The surface covered by this nanobody lies on a bacterial cupin type-2 domain-containing protein. It spans several strands and their neighbouring loops, where exposed aromatic and methionine side chains sit among charged ones. Every structure and binding effect described here is inferred by computation, and none has been measured.

Target sequence: MKEAKVSRKVFCTQLKGSQRFLRLLGDSNKVKGLKAGLVTLKPKESMGEHKTENKEEALIILKGSAMAYFGKNHKLKIPENSFVFIPPETLHNIKNCGSKILQYVYVTAQVVFSKSR

Starting nanobody sequence: DVQLVESGGGLVNPGGSLRLSCAASGRTLSDYSMGWFRQAPGKEREFVVAIDFDGTTDDAVSLEGRFTISRDNAKNTVYLQINSLRPEDTAVYYCASRLSPYSDYLRYEGNIQYWGQGTLVTVSS

A model of the two together, with the target as the first chain:
């Protein structure tokens, strides 16, 4: 971490666009600790079920509402202007079950586990 | 609805190079992360390399940079360039994909939505 060549620049990006994915933080910015992007889902679209593995994930719902599924037994309706934390090793699916577009920011950070964990 | 078809496998000599292709049909996959897995005889299928929608790649460290992924969205095709081939690279190579903004999710088989049928690469011993 301390030897990594990380960005020393502050920058601001307006959240514009309608494409499904827009990268906000990535290798081109030399950002090492975070990944982030803007997701736009039309009605009935979903990300599909997937697992966070070794990452922590936060979602910020900007427009519309999401239905979040956590495995088979648990679902949660998440309204506009919500913050969501998804811990590591969490199977989840984010779906737009509403009639408006769903737009949210995701932020992930990899959790570094010691070898004894 | 989505079909992935690998091609380009075959018999090669140690030290040689090979380029595999994975053509997608049924849907344009420009928003998908794409990747490659391989399965050697008697072994579990393992992650090789992946690429996301904007070209960022993630590769298995144990493969020492010998495997390079690229994509051509106009042709809906993903490529795997394999250099410095070794007998232990003998395997069936599978194309894999999922809708994801990050290629590192493809490290895990459980996150894969679509699989190809595989193409065999044999490196003579």
């Amino acid at each position: 971490m301390k030897e990594a060549k990380v960005s020393r620049k502050v920058f601001c990006t307006q959240l514009k666009g309608s494409q499904r994915f827009l990268r906000l933080l990535g290798d081109s910015n030399k950002v090492k600790g975070l990944k982030a992007g803007l997701v736009t889902l039309k009605p009935k679209e979903s990300m599909g079920e997937h697992k966070t593995e070794n990452k922590e994930e936060a979602l910020i719902i900007l427009k519309g509402s999401a239905m979040a599924y956590f495995g088979k037994n648990h679902k949660l309706k998440i309204p506009e202007n919500s913050f969501v934390f998804i811990p590591p090793e969490t199977l989840h699916n984010i779906k737009n079950c509403g009639s408006k577009i769903l737009q949210y920011v995701y932020v992930t950070a990899q959790v570094v586990f010691s070898k004894s964990r | 609805d989505v079909q992935l078809v690998e091609s380009g496998g075959g018999l090669v000599n140690p030290g040689g190079s090979l380029r595999l292709s994975c053509a997608a049909s049924g849907r344009t996959l420009s928003d998908y992360s794409m990747g490659w897995f391989r399965q050697a005889p008697g072994k579990e299928r393992e992650f090789v390399v992946a690429i996301d929608f904007d070209g960022t790649t993630d590769d298995a460290v144990s493969l020492e940079g010998r495997f390079t992924i690229s994509r051509d969205n106009a042709k809906n095709t993903v490529y795997l360039q394999i250099n410095s081939l070794r007998p232990e690279d003998t395997a069936v190579y599978y194309c894999a994909s999922r809708l994801s903004p990050y290629s590192d999710y493809l490290r895990y088989e459980g996150n894969i939505q679509y699989w190809g049928q595989g193409t065999l690469v044999t490196v003579s011993s």

Each round alters the working design, the best so far, in its binding loops CDR1, CDR2 or CDR3. Changes are carried forward only where stated.

## Round 1: L99D and Y102N

In CDR3, L99 rests against the target's R20, F21 and M47, and Y102 against its K35 and Y106. Together, L99D and Y102N are predicted to diminish binding greatly. The variant cannot be placed reliably on the target. Small polar side chains probably suit this partly nonpolar patch poorly, though neither change is tested alone.

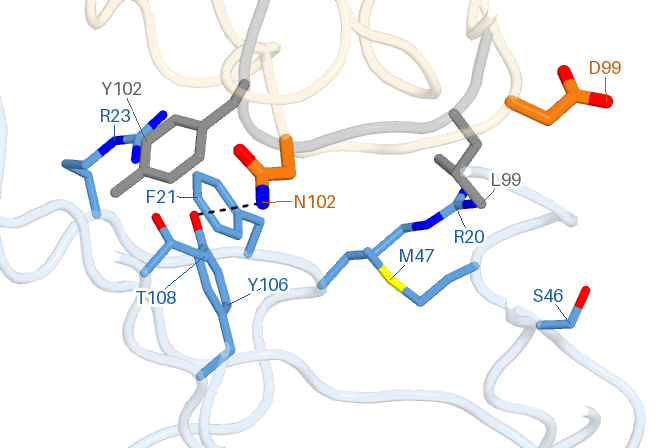
L99D and Y102N near target R20, F21, M47 and Y106, with old side chains gray, new ones orange and target residues blue. Only one of the repeated predictions is pictured each time, with dashes for its possible hydrogen bonds; some don't hold up in repeat predictions, and the text doesn't count them.

## Round 2: Y105F and Y108V

Y105 in CDR3 touches target H50 and K55 and hydrogen bonds to target E57, while Y108 lies on target E53. With Y105F and Y108V, predicted binding is about the same. F105 keeps only the contact with target H50, and V108 still meets target E53, suggesting that neither tyrosine hydroxyl is essential.

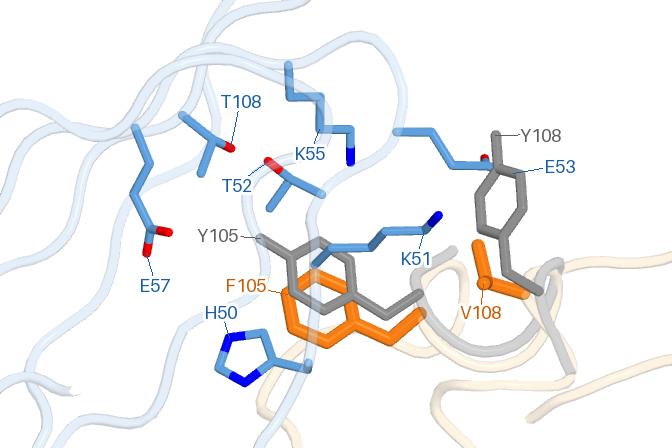
Y105F and Y108V beside target H50, E53, K55 and E57.

## Round 3: S100G and Y108F

S100G removes a CDR3 side chain that grazes target F21 and M47, and Y108F takes the hydroxyl from the ring on target E53. The pair is predicted to boost binding, and both changes enter the working design.

Both positions keep their contacts, but others shift. Y102 leaves target K35 for target M47 and H50, hydrogen bonding to the histidine. D31 loses a salt bridge to target R20, and P101 a backbone hydrogen bond to target R23. Glycine's flexibility may let the loop settle differently, but the credit cannot be divided.

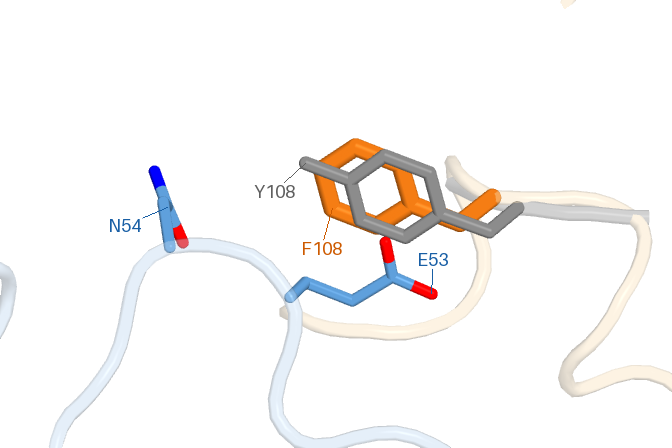
Y108F beside target E53 and N54.

## Round 4: D52S

D52 in CDR2 forms a salt bridge with target R23. D52S leaves predicted binding essentially unchanged. Serine hydrogen bonds to the same arginine, and P101 regains its backbone bond there, which may offset the lost charge.

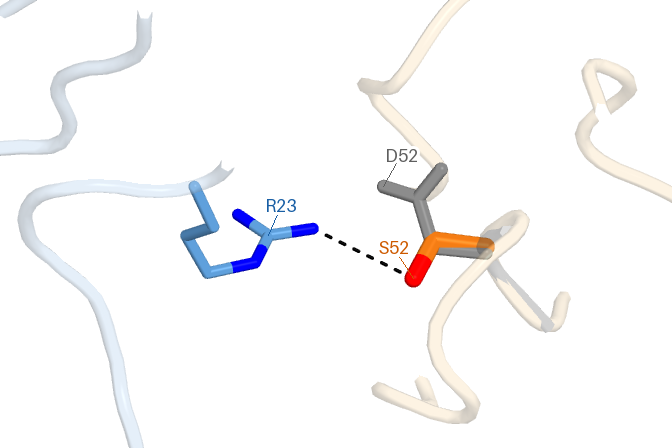
D52S beside target R23.

## Round 5: F108V

F108V replaces the CDR3 ring lying on target E53 with a short, branched side chain. This is predicted to diminish binding. Valine still reaches the glutamate, but N111 loses its hydrogen bond to it. Valine is tolerated in place of tyrosine in round 2, so phenylalanine may offer something both lack, perhaps a broad, wholly nonpolar surface, although the designs also differ elsewhere.

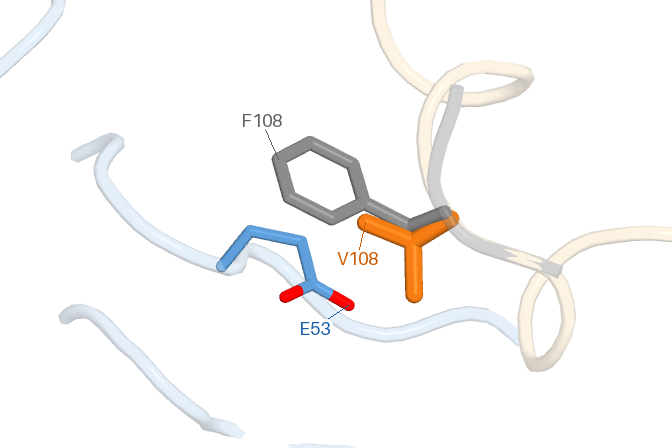
F108V beside target E53.

## Round 6: Q113L

Q113, near the end of CDR3, only brushes target M47 and G48. Q113L is predicted to diminish binding. Leucine makes no lasting contact with the target, and so small a difference in contacts does not explain the result.

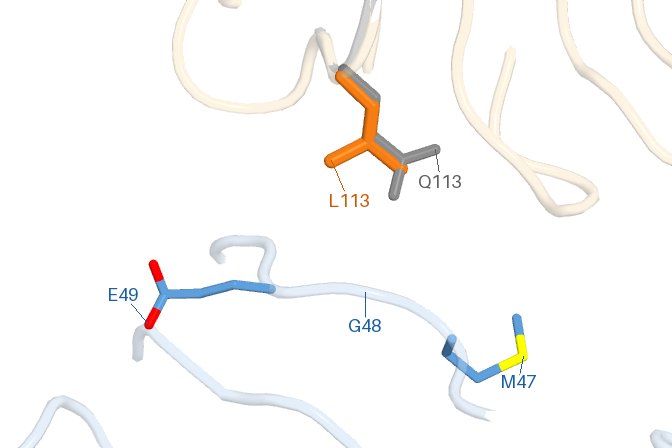
Q113L near target M47, G48 and E49.

## Round 7: Y105D

In the working design, Y105 of CDR3 leans on target T52 and K55. Predicted binding holds roughly steady with Y105D. Aspartate forms a salt bridge with that lysine, plausibly making up for the ring. The hydrogen bonds from Y102 to target H50 and from N111 to target E53 disappear, as they also do in round 4, so neither seems decisive.

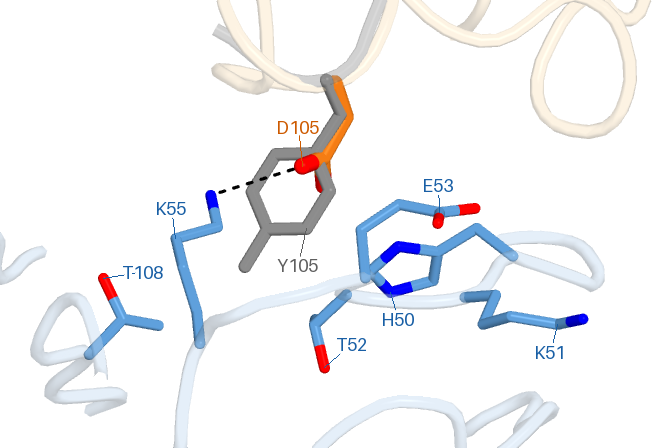
Y105D among target H50, K51, T52 and K55.

## Round 8: P101M

P101 in CDR3 sits against the rings of target F21 and Y106. The change P101M is predicted to diminish binding. Methionine touches target F21, L22 and R23 but leaves target Y106, and F53 loses contact with target L22. A long, flexible chain probably fits here less well than proline, which also restrains the loop.

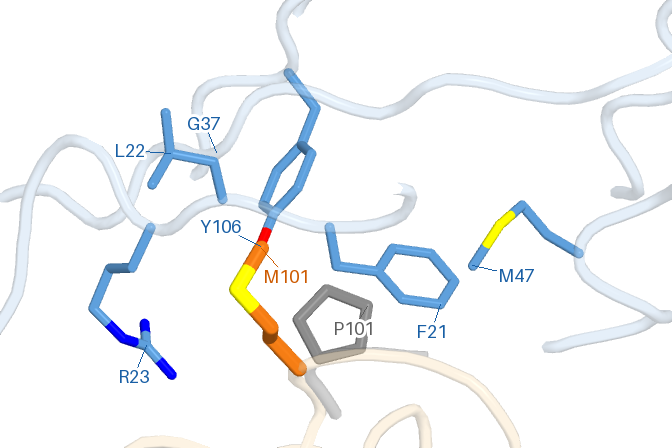
P101M among target F21, L22, R23 and Y106.

## Round 9: T56R and P101V

T56R alters a CDR2 residue that just reaches target R23, and P101V replaces the proline on target F21 and Y106. The combination is predicted to diminish binding. R56 presses against target R23, bringing positive charges together, while V101 loses both rings and merely skims target M47. Repulsion, lost packing or both could be responsible.

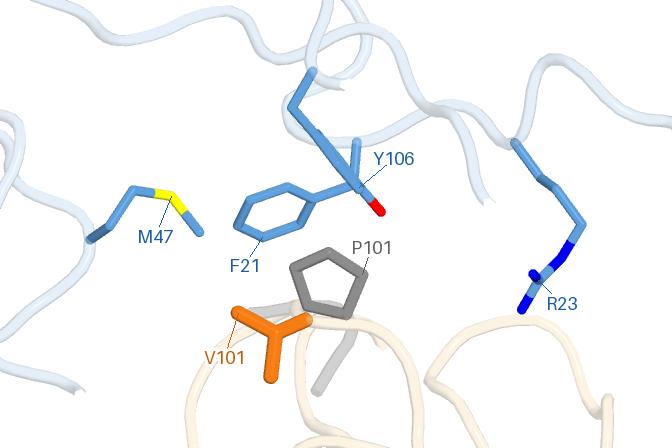
P101V near target F21, R23, M47 and Y106.

## Round 10: D31G and N111Y

D31 in CDR1 contacts target R20 and F21, while N111 in CDR3 hydrogen bonds to target E53 and the backbone of target K51. D31G with N111Y is predicted to diminish binding sharply, and no dependable bound arrangement emerges. Glycine offers no side chain for packing, and tyrosine may be too bulky to copy asparagine's bonds, but their separate effects are unknown.

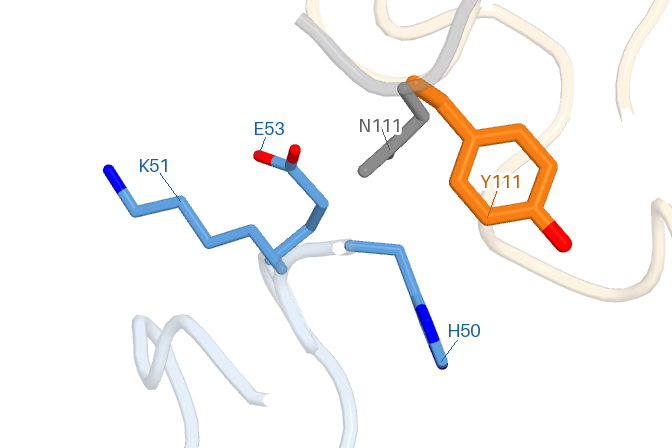
N111Y near target H50, K51 and E53, with the variant laid onto the earlier design's pose.

## Round 11: D54Y

D54 in CDR2 pairs its charge with target R23. Introducing a ring through D54Y is predicted to diminish binding. Tyrosine lies against the arginine and hydrogen bonds to the target backbone at F21 and R23, but these contacts apparently cannot replace the salt bridge. P101 also loses target Y106, and the nanobody's R27 approaches the like charge of target R20.

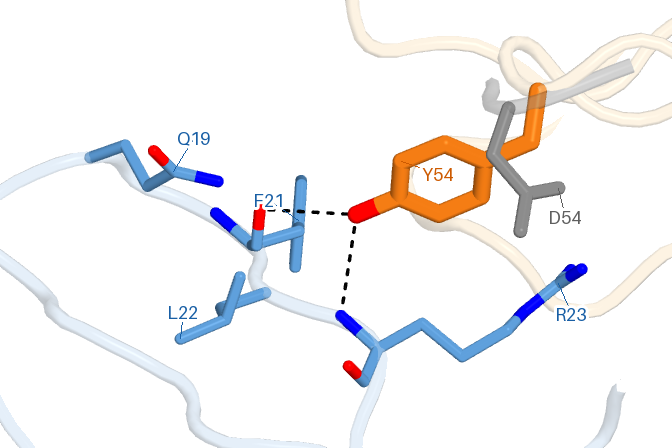
D54Y beside target Q19, F21, L22 and R23.

## Round 12: D31N and F108M

D31N neutralises the CDR1 residue on target R20 and F21, and F108M replaces the CDR3 ring on target E53. These changes are predicted to diminish binding. N31 retains only target F21, while M108 stays on target E53. Weaker attraction to the arginine or loss of the flat ring may contribute, the latter agreeing with round 5.

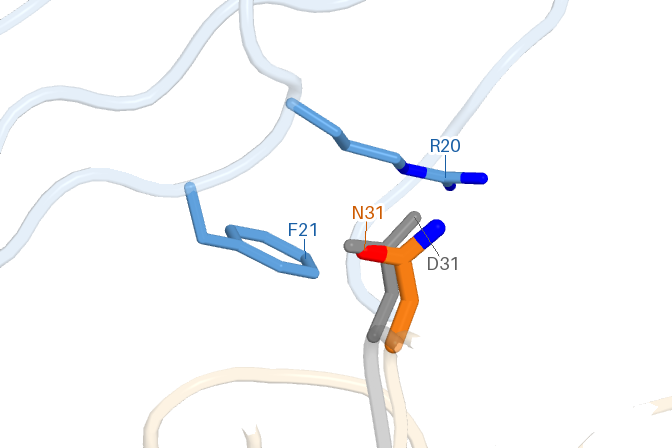
D31N beside target R20 and F21.

## Round 13: R98L

R98 in CDR3 hydrogen bonds to the target backbone at M47 and E49 and rests on target H50. R98L is predicted to diminish binding. Leucine has no persistent target contact, probably because it lacks arginine's reach and side-chain hydrogen bond donors.

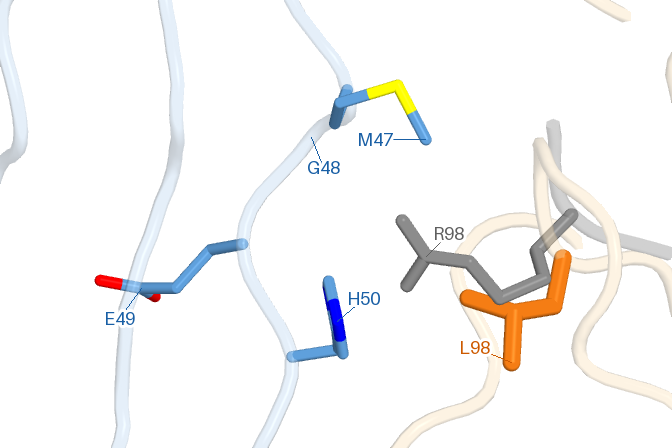
R98L beside target M47, G48, E49 and H50.

## Round 14: T56E

T56E puts a longer, acidic side chain where the CDR2 threonine lightly touches target R23. It is predicted to boost binding and joins the working design.

Glutamate forms a salt bridge with target R23, lies along target R23, G26 and D27, and hydrogen bonds to the target backbone at D27 and S28. These gains appear to outweigh the nearby negative charge of target D27. A preference for acid here also fits the result with arginine in round 9.

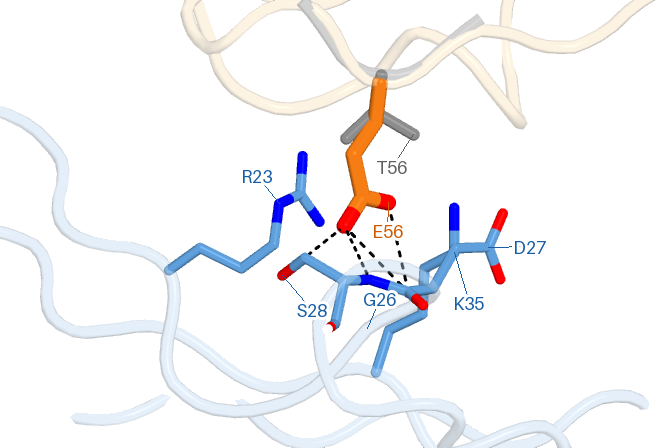
T56E among target R23, G26, D27 and S28.

## Round 15: F53L and R98K

F53 in CDR2 covers target F21 and L22, and R98 bonds to the target backbone at M47 and E49. Making F53L and R98K together is predicted to diminish binding. L53 keeps only target F21. K98 touches and hydrogen bonds to target H50 but loses the backbone bonds. Preserving hydrophobicity and charge seems insufficient, so shape probably matters at one or both positions.

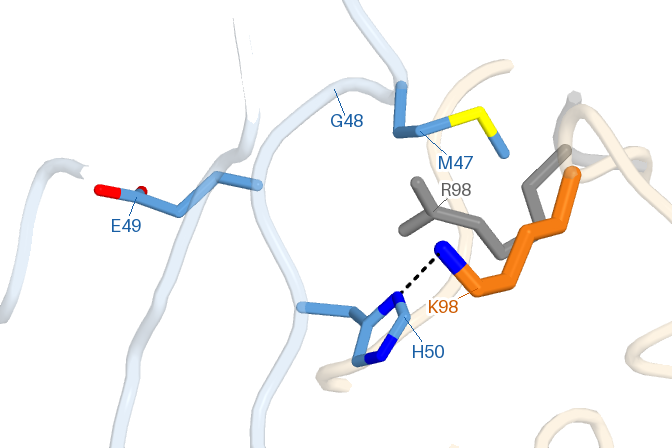
R98K beside target M47, G48, E49 and H50.

## What the target wants

The best design comes from round 14 and carries T56E, S100G and Y108F. Together they are predicted to boost binding greatly over the start, with moderate confidence in the modelled interface.

Final sequence: DVQLVESGGGLVNPGGSLRLSCAASGRTLSDYSMGWFRQAPGKEREFVVAIDFDGETDDAVSLEGRFTISRDNAKNTVYLQINSLRPEDTAVYYCASRLGPYSDYLRFEGNIQYWGQGTLVTVSS

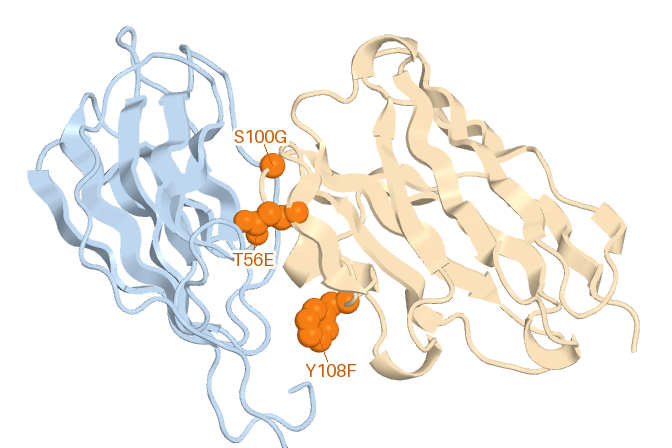
The final complex, with the target pale blue, the nanobody pale orange and side chains that differ from the start as orange spheres.

The predictions favor a nonpolar centre, with the nanobody's F53, L99 and P101 around target F21, and Y102 on target M47 and H50. On one side, they favor acidic side chains at nanobody positions 54 and 56, facing target R23. On the other, they favor keeping R98 and probably N111, which hydrogen bond to the backbone of a target loop, along with phenylalanine at 108, introduced together with glycine at 100. D31 and Q113 are also best retained, though the reasons are less clear.

Nanobody positions 52 and 105 are more tolerant, accepting serine and aspartate respectively. The predictions argue against replacing P101, trading the charge at 54 or 98 for a largely nonpolar side chain, or shrinking F108. On the weaker evidence of paired changes, they also discourage small polar residues at 99 and 102, positive charge at 56 and bulk at 111.